Researcher: The target is large ribosomal subunit protein uL18 from Silvanigrellales, or possibly one domain of it. Its site combines an exposed beta sheet, neighbouring loops and an arginine-rich helical stretch.

Target: MYRLINRKRIRQLRKMRFWRRRSSDLTKPRLCIFKSNRHIQAQVIDDVKGIVVACASSIEADMKSTGLRGKTMALKVGSLVAERAKNAGVSSVVFDRNGFTYHGRVQVLADSAREAGLQF

Starting three-helix binder: SEEEFREYVRRMRRRLRRRLMRAIRRLRRQLREGDSGLSPEEIQYILIMIQVIKWPLQMIQDMLDDEEGTEEEIQMIIDNIQMNLRRIEEFLQ

This is the structural model for those sequences.
């Protein structure tokens, strides 16, 4: 048995994400957040060029060495991605939670990025 | 089913990791031979993007080990890795 997933289901999941984004301003980069129980990261993505212009992650060696966890780590990741985005010439983004609930660590990261000067 | 999706994720993670390792080997070969056609800026970007891809690959493995994450959350991470891999593969062609 070598195939266990329904390709139609994958296509449906991607279609749902596409429809969620239709009202977004596509000329601005997206601030995207990804998380697991252990980690959180953020990427600022230019969809027109298909590149990541800034990224920050709790997995980075410098971030791991801090020993920070939870919301405190999310705060630092948010501030770091905002600084890196500004250094790359991006100050205004569209927030894309990528299906993650907007509270907890996701909210702390987003608030921290906004406080560091990223507009969204 | 949930079991079917998790097996898909395991298979996809393996495939994406192999593509990343192939891209790393290709970059190393081009740099060693000194004939890449890549600017120093492009090389630096590819090096950064290798890390940007490694982090979500680890995140997926953690999510598999912890049996966590919705199908939407995991598929979004997979799609992100695919996008970034395609970009660096284009630089290395």
């Amino acid at each position: 048995m070598y195939r266990l997933i329904n390709r139609k289901r994958i296509r449906q999941l991607r279609k749902m994400r596409f429809w969620r984004r239709r009202s977004s301003d596509l000329t601005k980069p997206r601030l995207c957040i990804f998380k697991s129980n252990r980690h959180i990261q953020a990427q600022v993505i230019d969809d027109v060029k298909g590149i990541v212009v800034a990224c920050a992650s709790s997995i980075e060696a410098d971030m791991k060495s801090t020993g920070l966890r939870g919301k405190t780590m999310a705060l630092k990741v948010g501030s770091l991605v905002a600084e890196r985005a500004k250094n790359a010439g991006v100050s205004s983004v569209v927030f894309d939670r990528n299906g993650f609930t907007y509270h907890g660590r996701v909210q702390v990261l987003a608030d921290s990025a906004r406080e560091a000067g990223l507009q969204f | 089913s949930e079991e079917e999706f998790r097996e898909y994720v395991r298979r996809m993670r393996r495939r994406l990791r192999r593509r990343l390792m192939r891209a790393i080997r290709r970059l190393r070969r081009q740099l060693r031979e000194g004939d890449s056609g890549l600017s120093p800026e492009e090389i630096q970007y590819i090096l950064i993007m290798i890390q940007v891809i490694k982090w979500p690959l680890q995140m997926i493995q953690d999510m598999l080990d912890d049996e966590e994450g919705t199908e939407e959350e995991i598929q979004m991470i997979i799609d992100n890795i695919q996008m970034n891999l395609r970009r660096i593969e284009e630089f290395l062609q």

Modeller: All structures and outcomes here come from a structural model, so they are plausible predictions that no measurement has verified.

Researcher: What does E4G/Y45F do to the binder?

Modeller: The modelled interface holds level, and the starting design remains the running best. In helix 1, position 4 loses contact with target L4. In helix 2, phenylalanine lacks the hydroxyl for tyrosine's hydrogen bond to the target V52 backbone. The pose shifts, and the ring meets target F18 and W19 as well as I51, which may compensate.

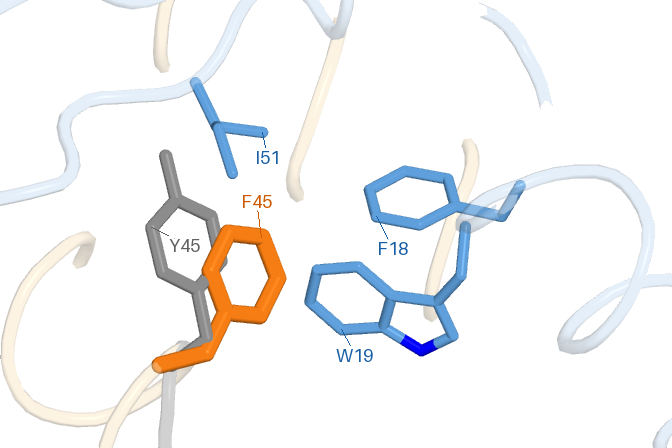
Y45F with target F18, W19 and I51; close-ups show old side chains in gray, new ones in orange and target residues in blue. Here and below, any dashes link polar atoms that lie close in one sampled model; the text counts only contacts that most of the models share.

Researcher: And M76A, in helix 3?

Modeller: The modelled interface improves, making this variant the running best. Alanine touches target R17 and N98, as methionine did. A small side chain may fit more easily, but the contacts offer no clear explanation.

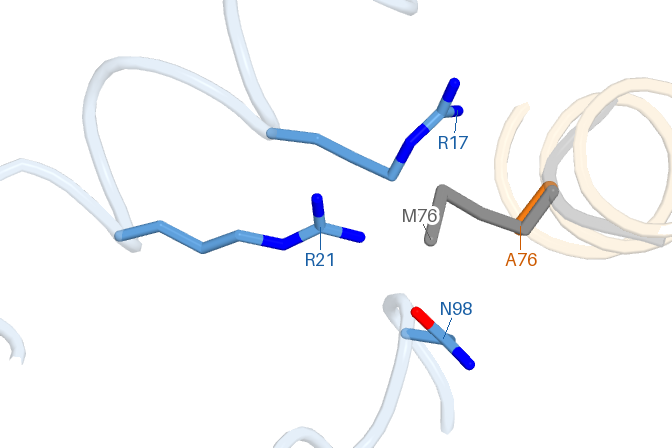
M76A with target R17, R21 and N98.

Researcher: What about E71Q/R86E, in the same helix?

Modeller: The modelled interface deteriorates, so both changes are dropped. Neutral glutamine gives up E71's salt bridge to target R9 and its contact with L13, and the binder shifts. Position 86 has no lasting contact either way. The lost charge pair may matter, but its effect is not isolated.

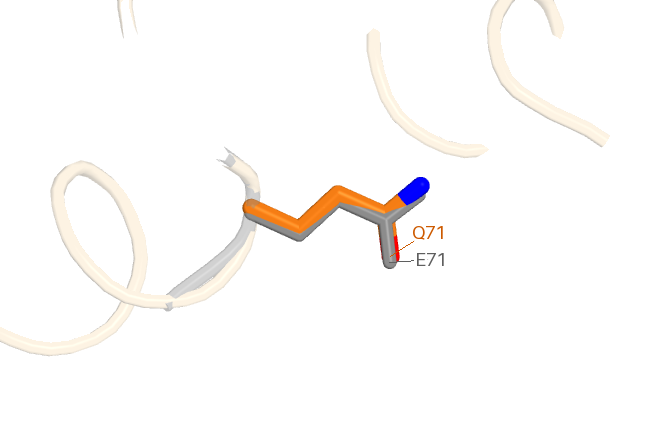
E71Q, with no target residue near enough to draw.

Researcher: How does E4Y/D62T fare?

Modeller: The modelled interface deteriorates sharply, and the variant is discarded. No reliable pose emerges. Binder E4 only grazed target I5, whereas D62, in helix 2, formed a salt bridge with target R38. Threonine cannot supply that charge, though the bulky tyrosine could also be responsible.

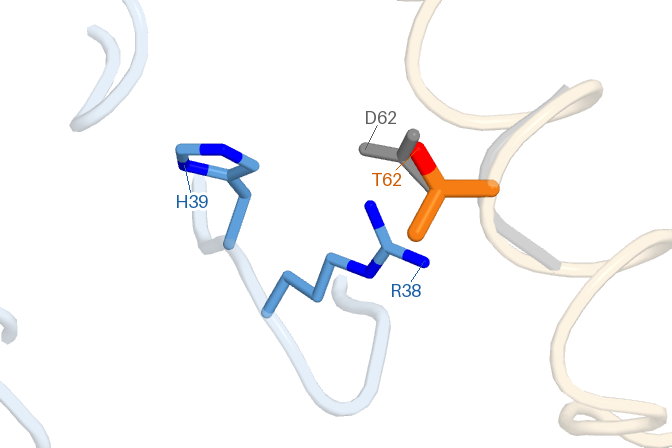
D62T overlaid on the earlier pose, with target R38 and H39.

Researcher: What happens with M59I, in helix 2?

Modeller: The modelled interface is about the same, and methionine stays. Isoleucine retains target F34, K35 and Q41, trading H39 and I40 for S36. Either hydrophobic side chain seems able to cover this patch of sheet.

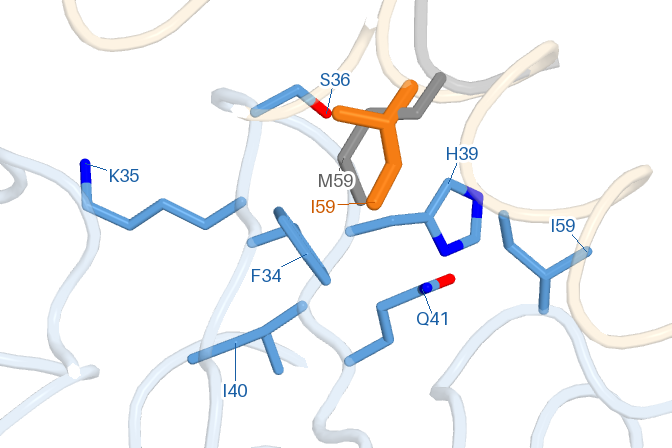
M59I with target F34, K35, S36, H39, I40 and Q41.

Researcher: And Q58L/D79S?

Modeller: With this pair the modelled interface deteriorates, and neither change is kept. In helix 2, leucine rests against target I59 just as glutamine did. In helix 3, serine loses D79's salt bridges to target R14 and R17, and the pose moves. Removing that acid is the likelier cause, though the changes come together.

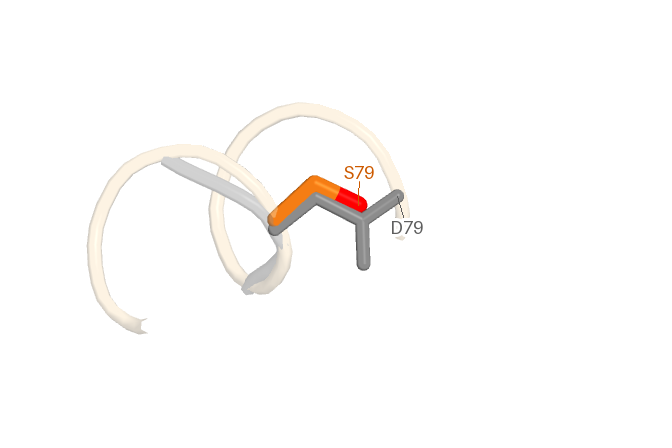
D79S, with no target residue within drawing range.

Researcher: What comes of D62Q/E72H?

Modeller: A large deterioration of the modelled interface, so the running best stands. The binder can no longer be placed reliably. Previously D62 paired with target R38, and E72, in helix 3, with target R20. Both negative charges are gone. Suspicion falls on D62 again, but again it has company.

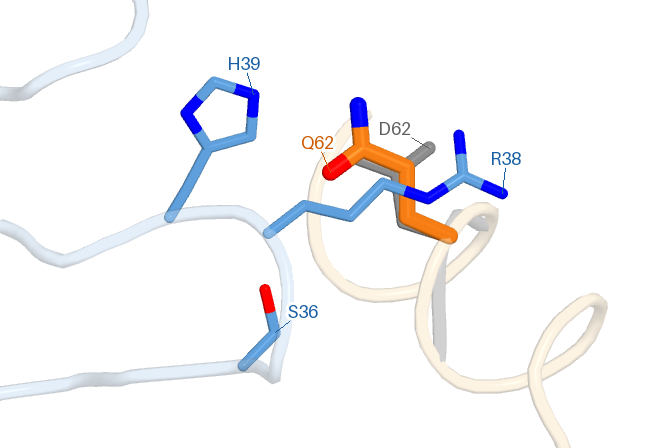
D62Q overlaid on the earlier pose, with target S36, R38 and H39.

Researcher: How about Q82E, in helix 3?

Modeller: The modelled interface hardly changes, and glutamine stays. It hydrogen-bonds to target R14, which glutamate only brushes. An acid near an arginine does not guarantee a salt bridge.

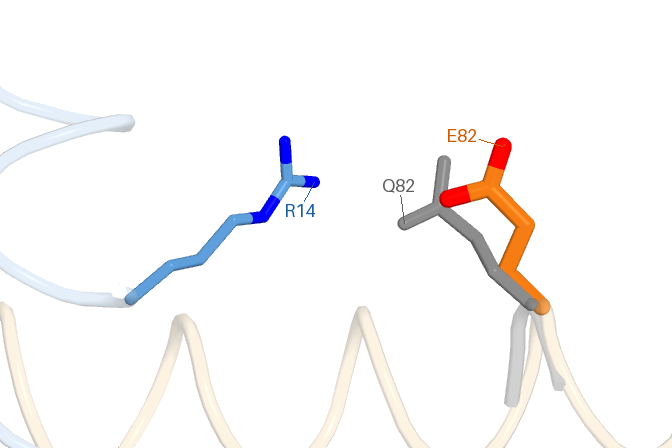
Q82E with target R14.

Researcher: And M21R/G37D?

Modeller: The modelled interface deteriorates, and the variant is set aside. Position 21, in helix 1, has no stable contact before or after. Loop position 37, previously free, gains a backbone hydrogen bond to target K15. However, the binder shifts, separating its Y8 from target I10 and its E71 from target R9 and L13. Those losses may outweigh the gains.

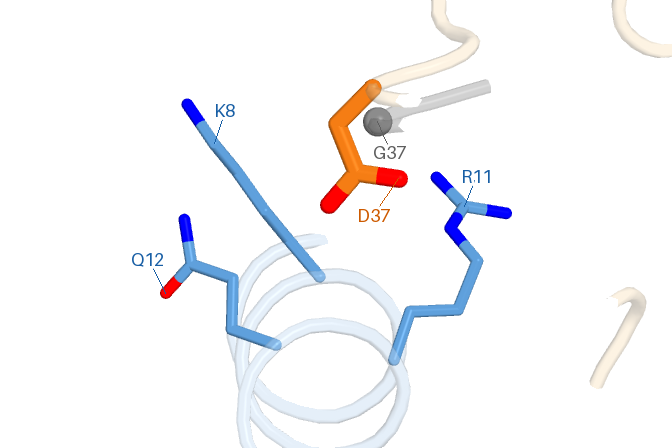
G37D with target K8, R11 and Q12.

Researcher: What does Y45F do alone?

Modeller: Here the modelled interface deteriorates, so tyrosine stays. The ring still meets target I51, but the hydrogen bond to the target V52 backbone disappears and the pose shifts. The hydroxyl probably helps in this setting. The earlier, level variant with this change found extra aromatic contacts that are absent here.

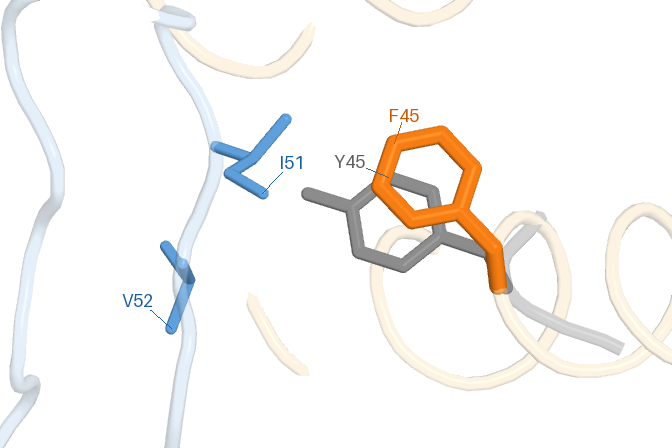
Y45F with target I51 and V52.

Researcher: What about E4D/W55G?

Modeller: The modelled interface improves, and this becomes the running best. Position 4 loses its faint contact with target I5. In helix 2, tryptophan lay against target C55, S57, I59 and E60, while glycine just skims Q41 and I59. Binder V52 now makes a backbone hydrogen bond to target Q41 and touches Q43. Removing bulk may let the helix settle against the sheet, though neither change is tested alone.

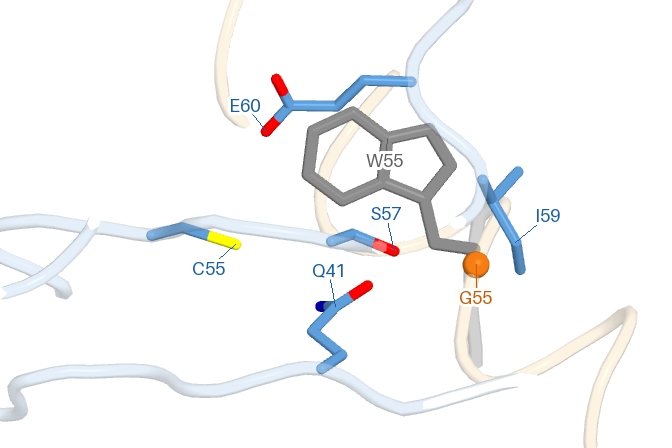
W55G with target Q41, C55, S57, I59 and E60.

Researcher: And E72I?

Modeller: It leaves the modelled interface much as it was, and is not adopted. Glutamate bridged to target R20 and touched G99; isoleucine meets target L13 instead. Hydrophobic contact may offset the lost charge pair.

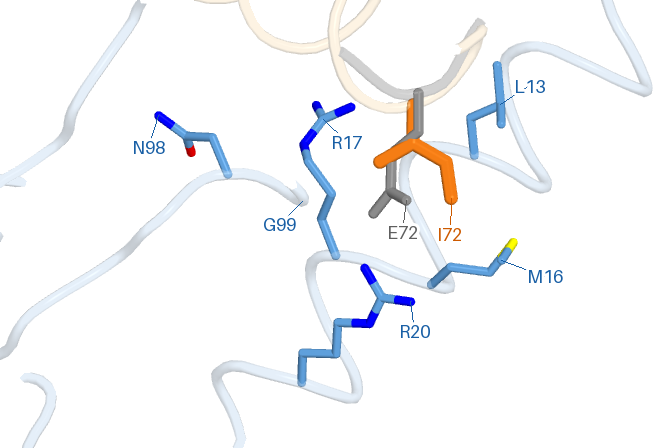
E72I with target L13, R20 and G99.

Researcher: What does M83A do, in helix 3?

Modeller: The modelled interface is essentially unchanged, and methionine remains. Alanine cannot reach target I45, but binder N84 and R87 gain hydrogen bonds to target Q43 and the G50 backbone respectively, perhaps balancing the loss.

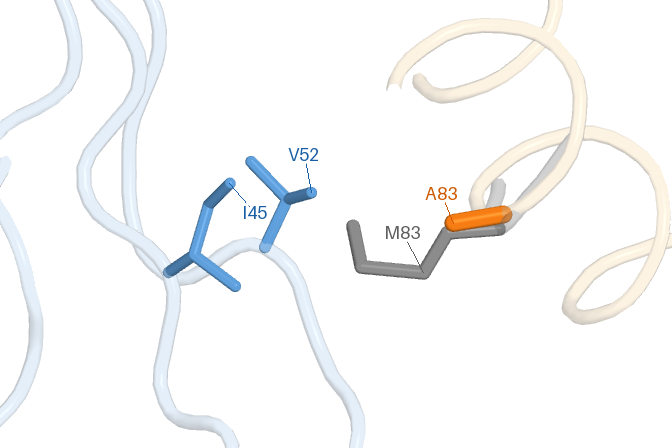
M83A with target I45 and V52.

Researcher: How does E2D/V52A turn out?

Modeller: The modelled interface improves, giving a new running best. Position 2, in helix 1, stays clear of the target. In helix 2, alanine keeps valine's contacts with target Q41, Q43 and C55, adds a backbone hydrogen bond to Q43, and touches target V52. Binder I48 and F91 gain contacts too, although Y45 loses its hydrogen bond. A closer fit from the smaller side chain is plausible, but E2D could contribute.

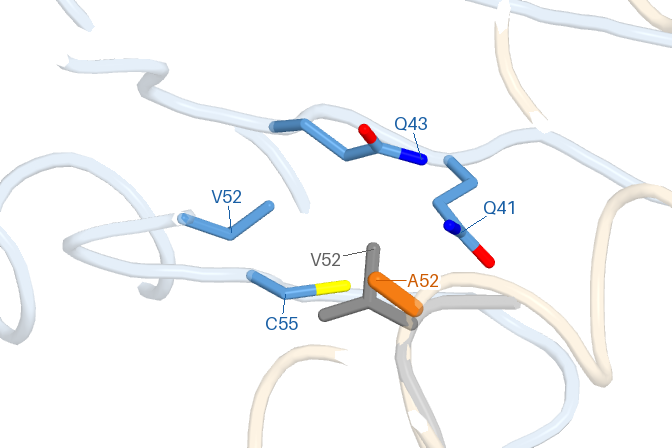
V52A with target Q41, Q43, V52 and C55.

Researcher: And D65E/D66E, at the end of helix 2?

Modeller: No real change in the modelled interface, so the aspartates stay. Position 65 goes from brushing target R38 to forming a salt bridge. Position 66 keeps its own bridge and adds a hydrogen bond to target N37. With acids already around R38, another may add little.

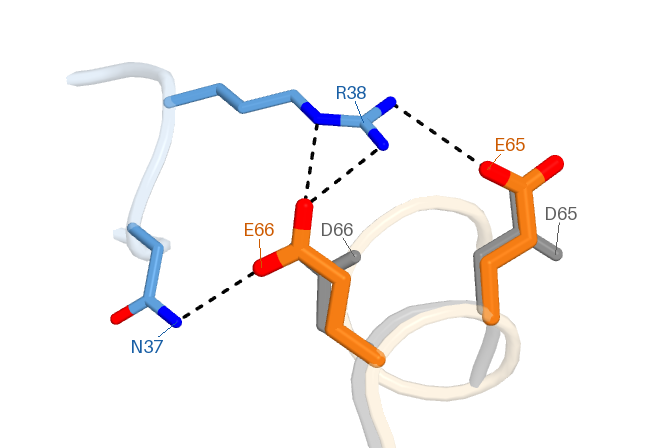
D65E/D66E with target N37 and R38.

Researcher: What about A76M, restoring the original residue?

Modeller: The modelled interface stays level, and alanine is retained. Methionine makes fuller contact with target F34, N98 and G99 and reaches F100. Alanine's earlier advantage seems to depend on the surrounding design.

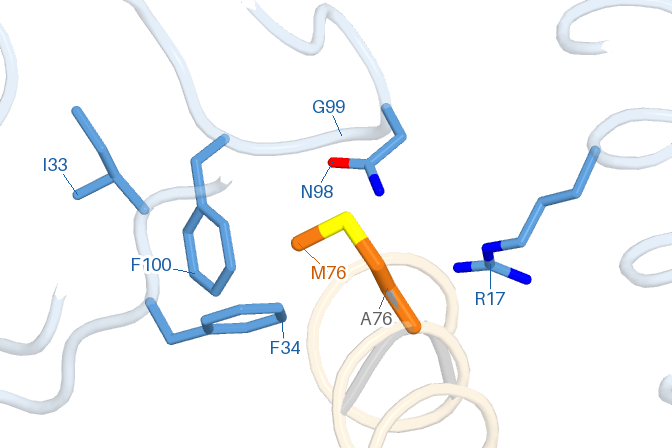
A76M with target F34, N98, G99 and F100.

Researcher: And M63A, in helix 2?

Modeller: The modelled interface is about as good, and the running best stands. Methionine only grazed target K35 and S36, and alanine makes no lasting contact. The pose shifts and D62's salt bridge to target R38 breaks, suggesting that this bridge is not always essential.

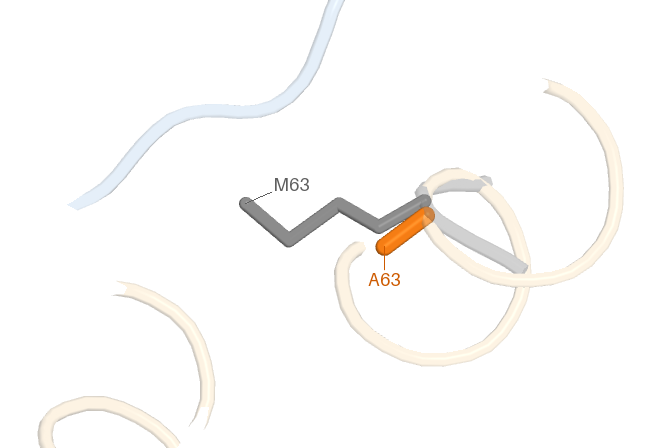
M63A, with no target residue close enough to show.

Researcher: Which design comes out best overall?

Modeller: The one carrying E2D/E4D/V52A/W55G/M76A. Its modelled interface is far better than the starting one, and is predicted with confidence.

Final binder: SDEDFREYVRRMRRRLRRRLMRAIRRLRRQLREGDSGLSPEEIQYILIMIQAIKGPLQMIQDMLDDEEGTEEEIQAIIDNIQMNLRRIEEFLQ

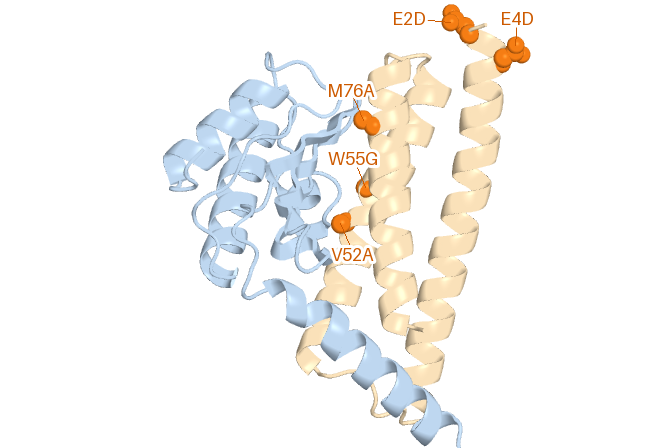
The final complex, with the target pale blue, the binder pale orange and changed side chains as orange spheres.

Researcher: So what does this target want from a binder?

Modeller: The predictions favor helix 2 lying close to the sheet. Small residues at binder positions 52 and 55 accompany backbone hydrogen bonds to target Q41 and Q43, though both arrive alongside other changes. Position 59 suits a hydrophobic side chain over target F34, and tyrosine is the safer choice at 45, beside target I51. Acids at 62 and 66 complement target R38. From helix 3, N80 and N84 hydrogen-bond to target Q43, I77 meets F100, and R87 pairs with D47.

Positions 63, 72, 76, 82 and 83 tolerate the changes tried. The predictions argue for avoiding bulk at 52 and 55, and for caution in removing acids that face target arginines, especially D62, although that evidence comes from paired changes. Extra contacts alone do not reliably improve the modelled interface.